# Substitutions in a nanobody against a bacterial enamine/imine deaminase

The starting design is a 115-residue nanobody that sits against a mostly helical patch of a bacterial enamine/imine deaminase. All structures and changes in binding described here are computed, not measured.

Target sequence: MKIINTVNAPKAIGPYTQAILVNNTLYVSGQLPVELESGTKLDDVYAATLKCLSYILEIVSAAGMTKTNIVKCNVYLKDLDDFAIMNKAYGEFFSDHKPARVAIEVSKLPKDVVVEIDCIAAI

Starting design: QVQLQESGGGLVQPGGSLRLSCAASGSGVSEYAFGWYRQPPGKQREWVATITRKGKAYYADSVKGRFAISRDNAKNTVYLQMNDLKPEDTAVYYCNAENMLPESWGQGTQVTVSS

A model of the two together, with the target as the first chain:
Amino acid sequence: MKIINTVNAPKAIGPYTQAILVNNTLYVSGQLPVELESGTKLDDVYAATLKCLSYILEIVSAAGMTKTNIVKCNVYLKDLDDFAIMNKAYGEFFSDHKPARVAIEVSKLPKDVVVEIDCIAAI
Amino acid sequence: QVQLQESGGGLVQPGGSLRLSCAASGSGVSEYAFGWYRQPPGKQREWVATITRKGKAYYADSVKGRFAISRDNAKNTVYLQMNDLKPEDTAVYYCNAENMLPESWGQGTQVTVSS
């Protein structure tokens, strides 16, 4: 078991880590669409989705994996009315790669953000 | 299945304005977000703007501040107000119900910006 950390994604604030690598499978904690320097949240769902995914990729890369090693994403939306916009940003980010996915509406997210995304990556 | 008919294109001088309309018909129109896309000559179709079911609007960077998307659910119509038009906005413009399966594209409406 290996703990993965990178300065290029938000620090873990609480009893969790950015990711854990076990038997060639990487479990990545939920990423919030906040700026590293200021902590300011992004309220534009398109930009927020890309930000979450960019942090996921930073963490995945720190574990020696690539975008195509991402096999599952869980997308949590504050408002499912934003699904089409999230989906557009998500599709732009992954291009030809299509991880398994869940996308659901939740009653509340940390920092009252509009989207949170976690993932599983594997070799 | 939603059917879409674009209209309102034309020839306009740089700096001019046009308003495109997209008439939507068929079952479930109110359940979709709608997008405007454009295909410039010799290029791939690109996203321009999206309006959600509840009326939130999103834009590609190249059109922010110049274009405005809106919808009138009573008329099942989506609009694209295009201001401060530039030669690079020349394209065939299409509307689409976002994430509809199967995907279908109509004939579009031609916008030409030239002096």
């Amino acid at each position: 078991m290996k703990i993965i950390n990178t300065v290029n994604a938000p620090k873990a604030i609480g009893p969790y880590t950015q990711a854990i690598l076990v038997n060639n499978t990487l479990y990545v904690s939920g990423q919030l669409p906040v700026e590293l320097e200021s902590g300011t949240k992004l309220d534009d769902v398109y930009a927020a989705t890309l930000k979450c995914l960019s942090y996921i990729l930073e963490i995945v890369s720190a574990a020696g994996m690539t975008k195509t090693n991402i096999v599952k994403c869980n997308v949590y939306l504050k408002d499912l009315d934003d699904f089409a916009i999230m989906n557009k940003a998500y599709g732009e980010f992954f291009s030809d790669h299509k991880p398994a996915r869940v996308a659901i509406e939740v009653s509340k997210l940390p920092k009252d953000v509009v989207v949170e995304i976690d993932c599983i990556a594997a070799i | 299945q939603v059917q879409l008919q674009e209209s309102g294109g034309g020839l306009v001088q740089p700096g001019g304005s046009l308003r495109l309309s997209c008439a939507a018909s068929g079952s479930g129109v109110s359940e979709y977000a709608f997008g405007w896309y454009r295909q410039p000559p010799g290029k791939q179709r690109e996203w321009v703007a999206t309006i959600t079911r509840k009326g939130k609007a999103y834009y590609a960077d190249s059109v922010k501040g110049r274009f405005a998307i809106s919808r009138d659910n009573a008329k099942n119509t989506v609009y694209l107000q295009m201001n401060d038009l530039k030669p690079e906005d020349t394209a065939v413009y299409y509307c689409n119900a976002e994430n509809m399966l199967p995907e279908s594209w109509g004939q579009g409406t031609q916008v030409t910006v030239s002096s």

The binder's CDR2 loop faces a cluster of target aspartates. Its Thr52, Arg53 and Lys54 hydrogen-bond to Asp81, while Arg53, Lys54 and Lys56 form salt bridges with Asp81, Asp79 and Asp82, respectively. Binder Tyr58 hydrogen-bonds to target Asp82 and, with binder Thr50, rests on target Ile85.

Farther along the helix, target Lys88 meets the binder's framework residues Tyr37 and Trp47 and pairs with Glu98 of CDR3. Binder Asn99 lies against target Phe83. Each round makes one substitution in the working design, the best design so far.

## Round 1: tyrosine 58 to phenylalanine

Changing tyrosine 58 to phenylalanine is predicted to make binding neither tighter nor looser. Removing the hydroxyl costs the hydrogen bond to target Asp82, while the ring lies against target Val45 and Ile85. Either that bond contributes little or nonpolar packing offsets its loss. Tyrosine stays.

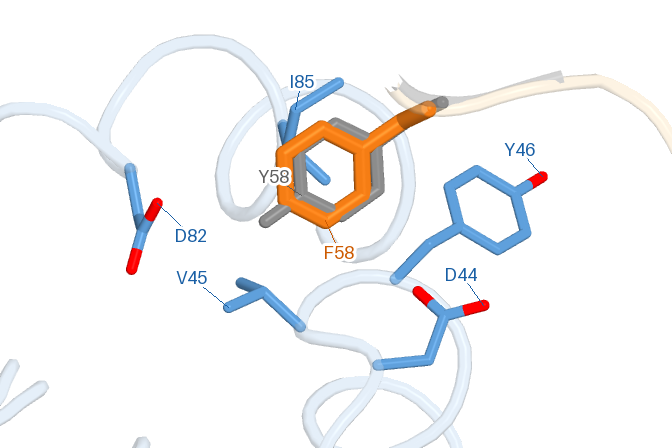
Tyrosine 58 (gray) to phenylalanine (orange), with target residues including Val45, Asp82 and Ile85 in blue. Each close-up shows one of several predicted models, with close polar atoms joined by dashes; only those that persist from model to model count as bonds in the text.

## Round 2: lysine 56 to arginine

Lysine 56 to arginine is expected to give a better binder. Lysine pairs only with target Asp82, whereas arginine forms salt bridges with Asp79, Asp81 and Asp82. Its broad guanidinium group donates hydrogen bonds in several directions, which probably suits the clustered carboxylates. This variant becomes the working design.

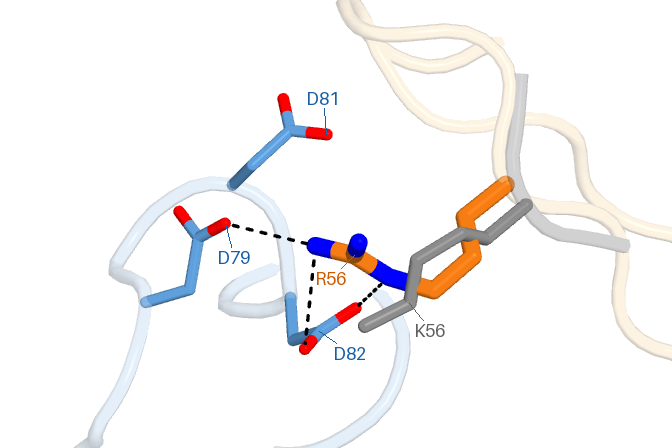
Lysine 56 to arginine, with target Asp79, Asp81 and Asp82.

## Round 3: asparagine 99 to tyrosine

Asparagine 99 to tyrosine is computed to be detrimental to binding. In the working design, this CDR3 asparagine only grazes target Phe83, Ala84 and Asn87. The variant cannot be placed reliably on the target, so crowding by the larger ring is only a possibility. Asparagine stays.

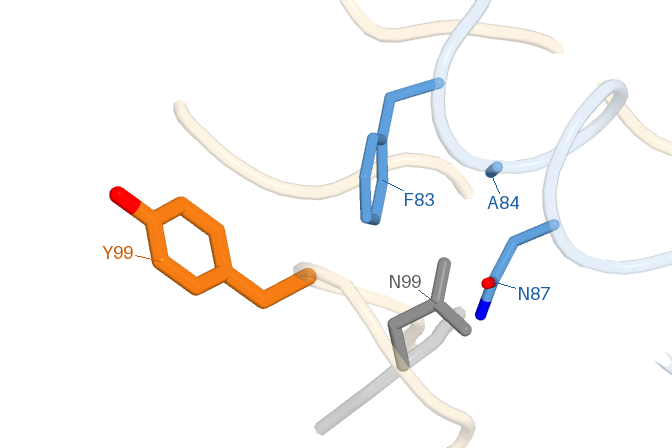
Asparagine 99 to tyrosine, laid onto the earlier design's pose, with target Phe83, Ala84 and Asn87.

## Round 4: arginine 53 to histidine

The predicted effect of arginine 53 to histidine is to weaken binding. Histidine keeps the backbone hydrogen bond to target Asp81, but replaces the salt bridge with a further hydrogen bond and packing. Histidine is mostly uncharged at neutral pH, though this substitution alone cannot establish charge as the cause. Arginine is retained.

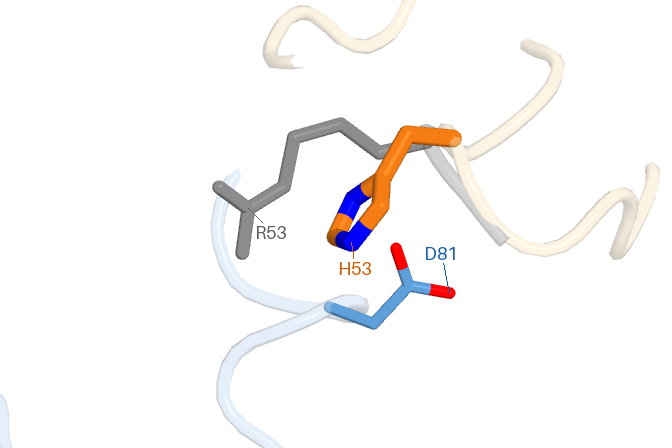
Arginine 53 to histidine, with target Asp81.

## Round 5: glutamate 31 to leucine

After glutamate 31 is changed to leucine, modelled binding remains comparable. Neither side chain at this CDR1 position makes a lasting contact with the target, which probably explains why losing the charge matters little. The substitution is not kept.

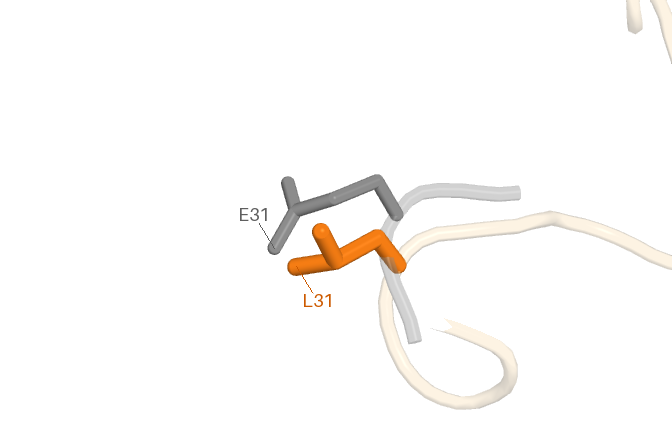
Glutamate 31 to leucine, with no target residue near enough to be drawn.

## Round 6: arginine 56 to phenylalanine

Arginine 56 to phenylalanine is predicted to make a far looser binder. An uncharged ring cannot reproduce arginine's salt bridges with target Asp79, Asp81 and Asp82. Their loss is the likely cause, although the variant's position on the target is uncertain. Arginine stays.

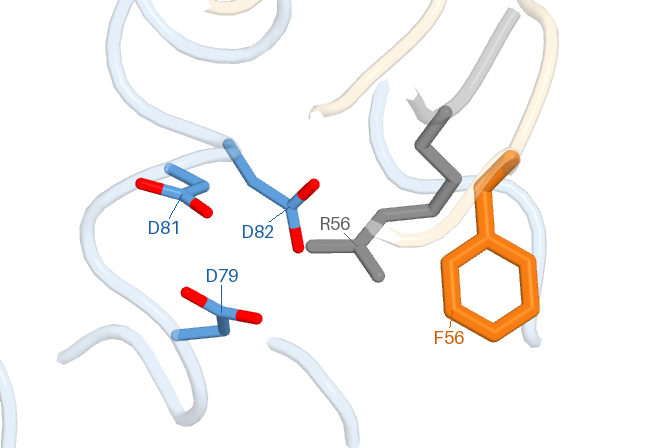
Arginine 56 to phenylalanine, with target Asp79, Asp81 and Asp82.

## Round 7: arginine 53 to proline

Arginine 53 to proline is expected to be a neutral change. Proline gives up both the salt bridge and the backbone hydrogen bond to target Asp81, which it merely brushes, and binder Tyr58 loses its contact with target Val45. Lost charge alone therefore cannot account for the histidine result, and the contacts do not explain why proline is tolerated. The working design keeps arginine.

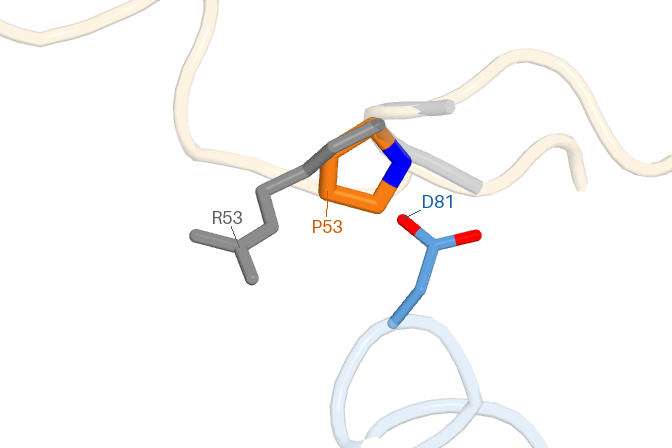
Arginine 53 to proline, with target Asp81.

## Round 8: glutamate 98 to isoleucine

Glutamate 98 to isoleucine is computed to be highly detrimental to binding. This CDR3 glutamate rests on target Ala84 and forms a salt bridge with target Lys88. No dependable arrangement emerges for the variant, but a hydrocarbon side chain would presumably deprive that lysine of its charge partner. Glutamate stays.

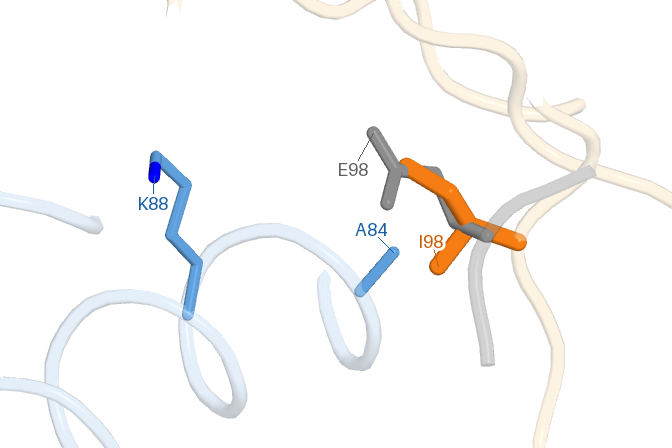
Glutamate 98 to isoleucine, with target Ala84 and Lys88.

## Round 9: tyrosine 58 to alanine

The predicted effect of tyrosine 58 to alanine is to strengthen binding greatly. Tyrosine touches target Val45 and Ile85 and hydrogen-bonds to Asp82, whereas alanine's methyl group sits against target Tyr46 and Ile85. Binder Thr52 also gains packing against target Ile85, and binder Arg56 against target Asp82.

Removing the ring seems to let CDR2 settle more snugly on the helix. This fits the neutral result for phenylalanine, which sheds the hydroxyl but keeps the bulk. Ala58 joins Arg56 in the working design.

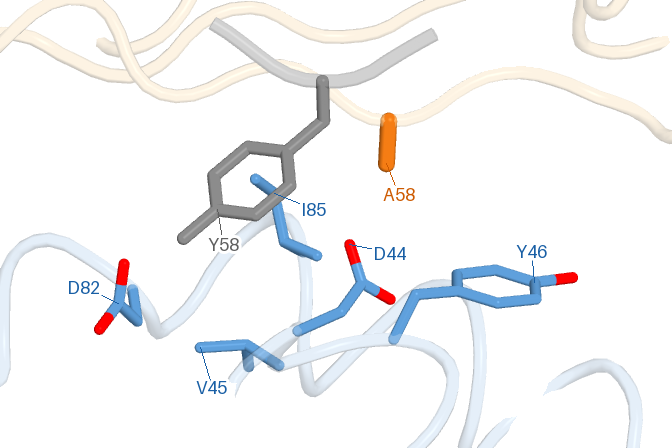
Tyrosine 58 to alanine, with target residues including Val45, Tyr46, Asp82 and Ile85.

## Round 10: alanine 57 to methionine

After alanine 57 is changed to methionine, modelled binding deteriorates. Both residues at this CDR2 position only skim target Ile85, so the contacts offer no explanation. Alanine is retained.

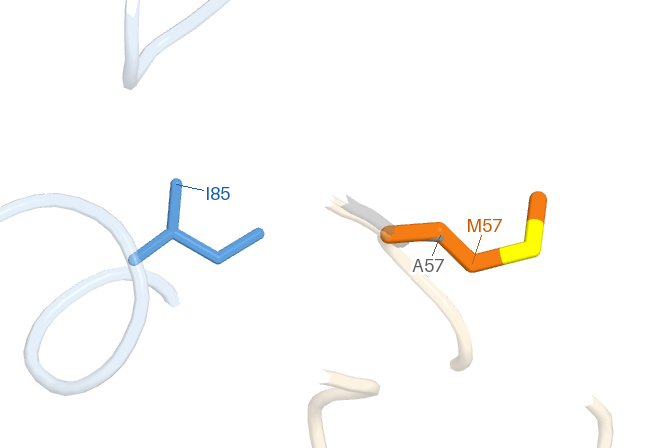
Alanine 57 to methionine, with target Ile85.

## Round 11: alanine 58 to valine

Alanine 58 to valine is predicted to make a much looser binder. Valine still meets target Tyr46 and Ile85, but binder Arg56 loses its packing against target Asp82. Even this modest, branched addition may hold the loop away from the helix. Alanine stays.

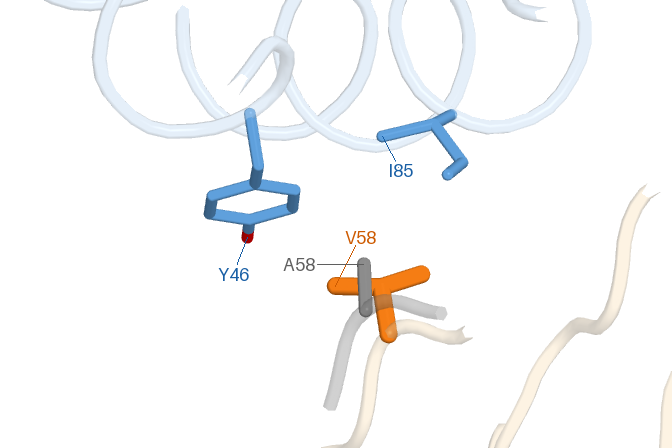
Alanine 58 to valine, with target Tyr46 and Ile85.

## Round 12: lysine 54 to glycine

Lysine 54 to glycine is expected to give a worse binder. The backbone hydrogen bond to target Asp81 survives, but packing against that residue and the salt bridge with target Asp79 disappear. These losses probably explain the decline, perhaps along with the flexibility glycine adds to a loop. Lysine is kept.

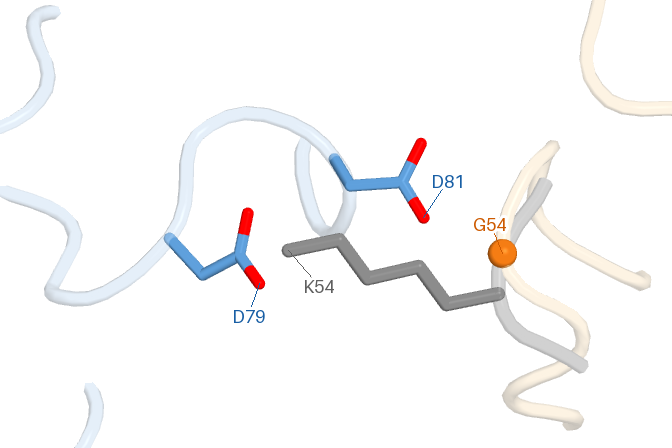
Lysine 54 to glycine, with target Asp79 and Asp81.

## Round 13: threonine 52 to isoleucine

Threonine 52 to isoleucine is computed to be detrimental to binding. Isoleucine keeps the packing against target Asp81 and Ile85 and adds Asp82, but lacks the hydroxyl that bonds to Asp81. That aspartate also loses its backbone hydrogen bonds with binder Arg53 and Lys54 and its salt bridge with binder Arg56, though it gains one with Lys54. Threonine appears to organize a polar network that extra packing cannot replace, and it stays.

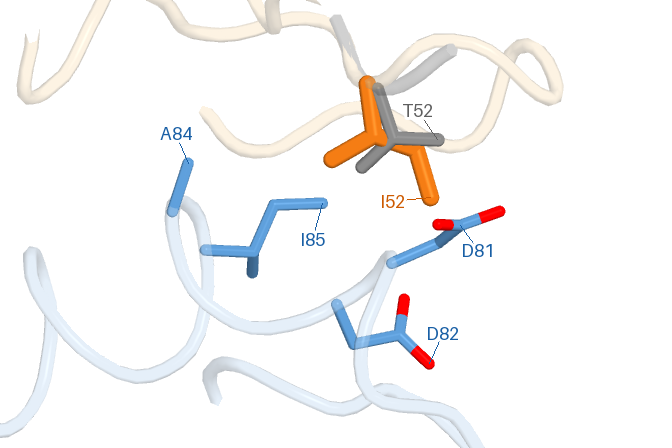
Threonine 52 to isoleucine, with target Asp81, Asp82, Ala84 and Ile85.

## Round 14: alanine 58 to leucine

The predicted effect of alanine 58 to leucine is to weaken binding sharply. Leucine retains contact with target Tyr46 and Ile85 and reaches target Lys88, but binder Trp47 no longer rests on Tyr46. As with valine, added bulk seems to cost another residue its fit. Alanine is retained.

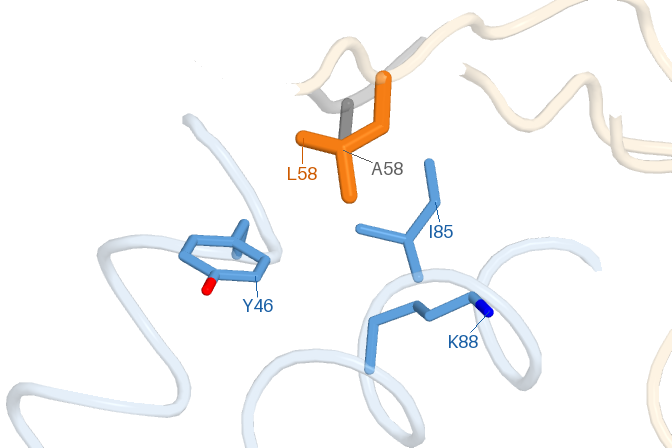
Alanine 58 to leucine, with target Tyr46, Ile85 and Lys88.

## Round 15: alanine 57 to threonine

After alanine 57 is changed to threonine, modelled binding remains comparable. Like alanine, threonine scarcely reaches target Ile85, so a compact polar side chain appears acceptable here without adding anything. The working design is unchanged.

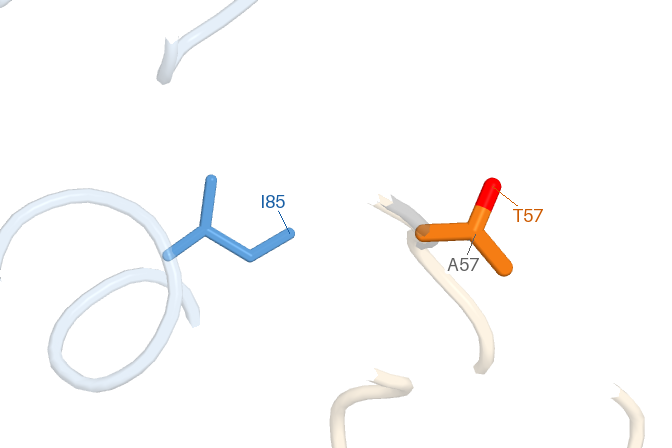
Alanine 57 to threonine, with target Ile85.

## Round 16: alanine 57 to leucine

Alanine 57 to leucine is predicted to make a far looser binder. Contact with target Ile85 remains marginal and does not explain the drop. Taken with methionine and threonine, the result suggests that longer nonpolar side chains may disturb the loop itself. Alanine stays.

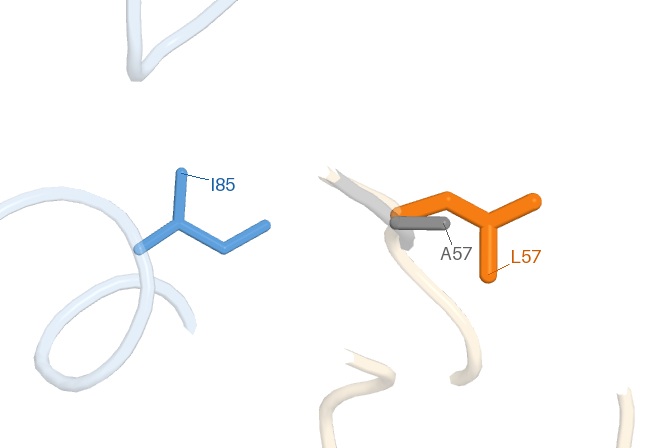
Alanine 57 to leucine, with target Ile85.

## Round 17: asparagine 99 to tryptophan

Asparagine 99 to tryptophan is expected to give a worse binder. Asparagine here lies against target Phe83, whereas tryptophan finds no stable contact. Binder Met100 meets Phe83 instead, and binder Glu98 loses its packing against target Ala84, suggesting that CDR3 shifts to accommodate the ring. Asparagine is kept.

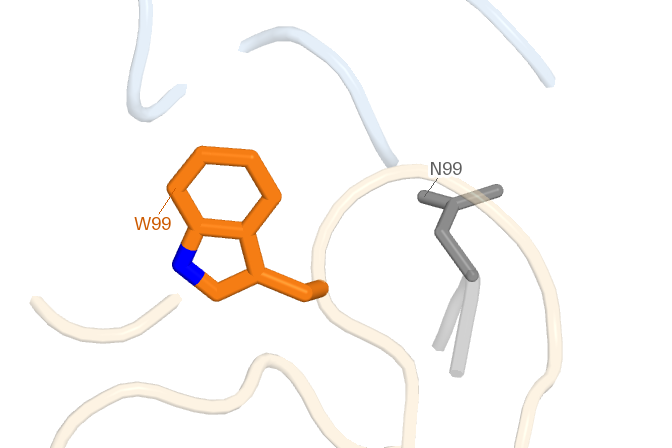
Asparagine 99 to tryptophan, with the earlier binder laid onto the new pose and no target residue near enough to be drawn.

## The final design

The best design combines lysine 56 to arginine with tyrosine 58 to alanine. It is predicted to bind far better than the starting design, and its interface is modelled with confidence.

Final design: QVQLQESGGGLVQPGGSLRLSCAASGSGVSEYAFGWYRQPPGKQREWVATITRKGRAAYADSVKGRFAISRDNAKNTVYLQMNDLKPEDTAVYYCNAENMLPESWGQGTQVTVSS

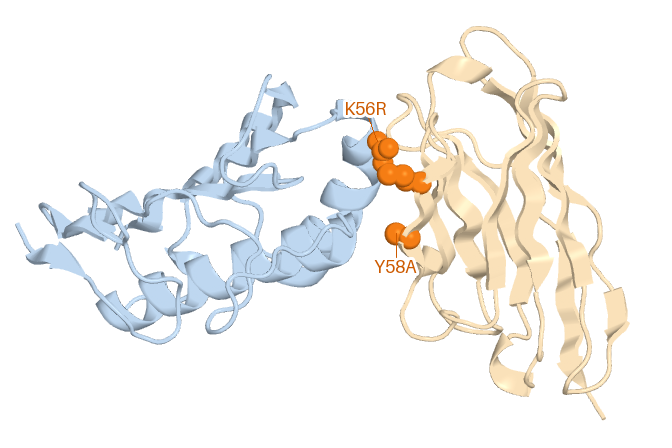
The whole final complex, with the target in pale blue, the binder in pale orange and the substituted side chains, Arg56 and Ala58, as orange spheres.

## What this target wants from a binder

The predictions favor positive charge and hydrogen-bond donors facing target Asp79, Asp81 and Asp82: arginine at binder position 56, lysine at 54 and threonine at 52. Binder position 53 is less clear-cut, accepting arginine or proline but faring worse with histidine. Opposite target Lys88, they favor keeping the binder's acidic Glu98. Framework Tyr37 and Trp47 also contact that lysine, but are untested.

Beside target Tyr46 and Ile85, the predictions favor small side chains: alanine at binder position 58, and alanine or threonine at 57. They argue against added bulk at 58, long nonpolar side chains at 57, large aromatic rings at 99, glycine at 54, and hydrophobic replacements for the polar groups at 52, 56 and 98.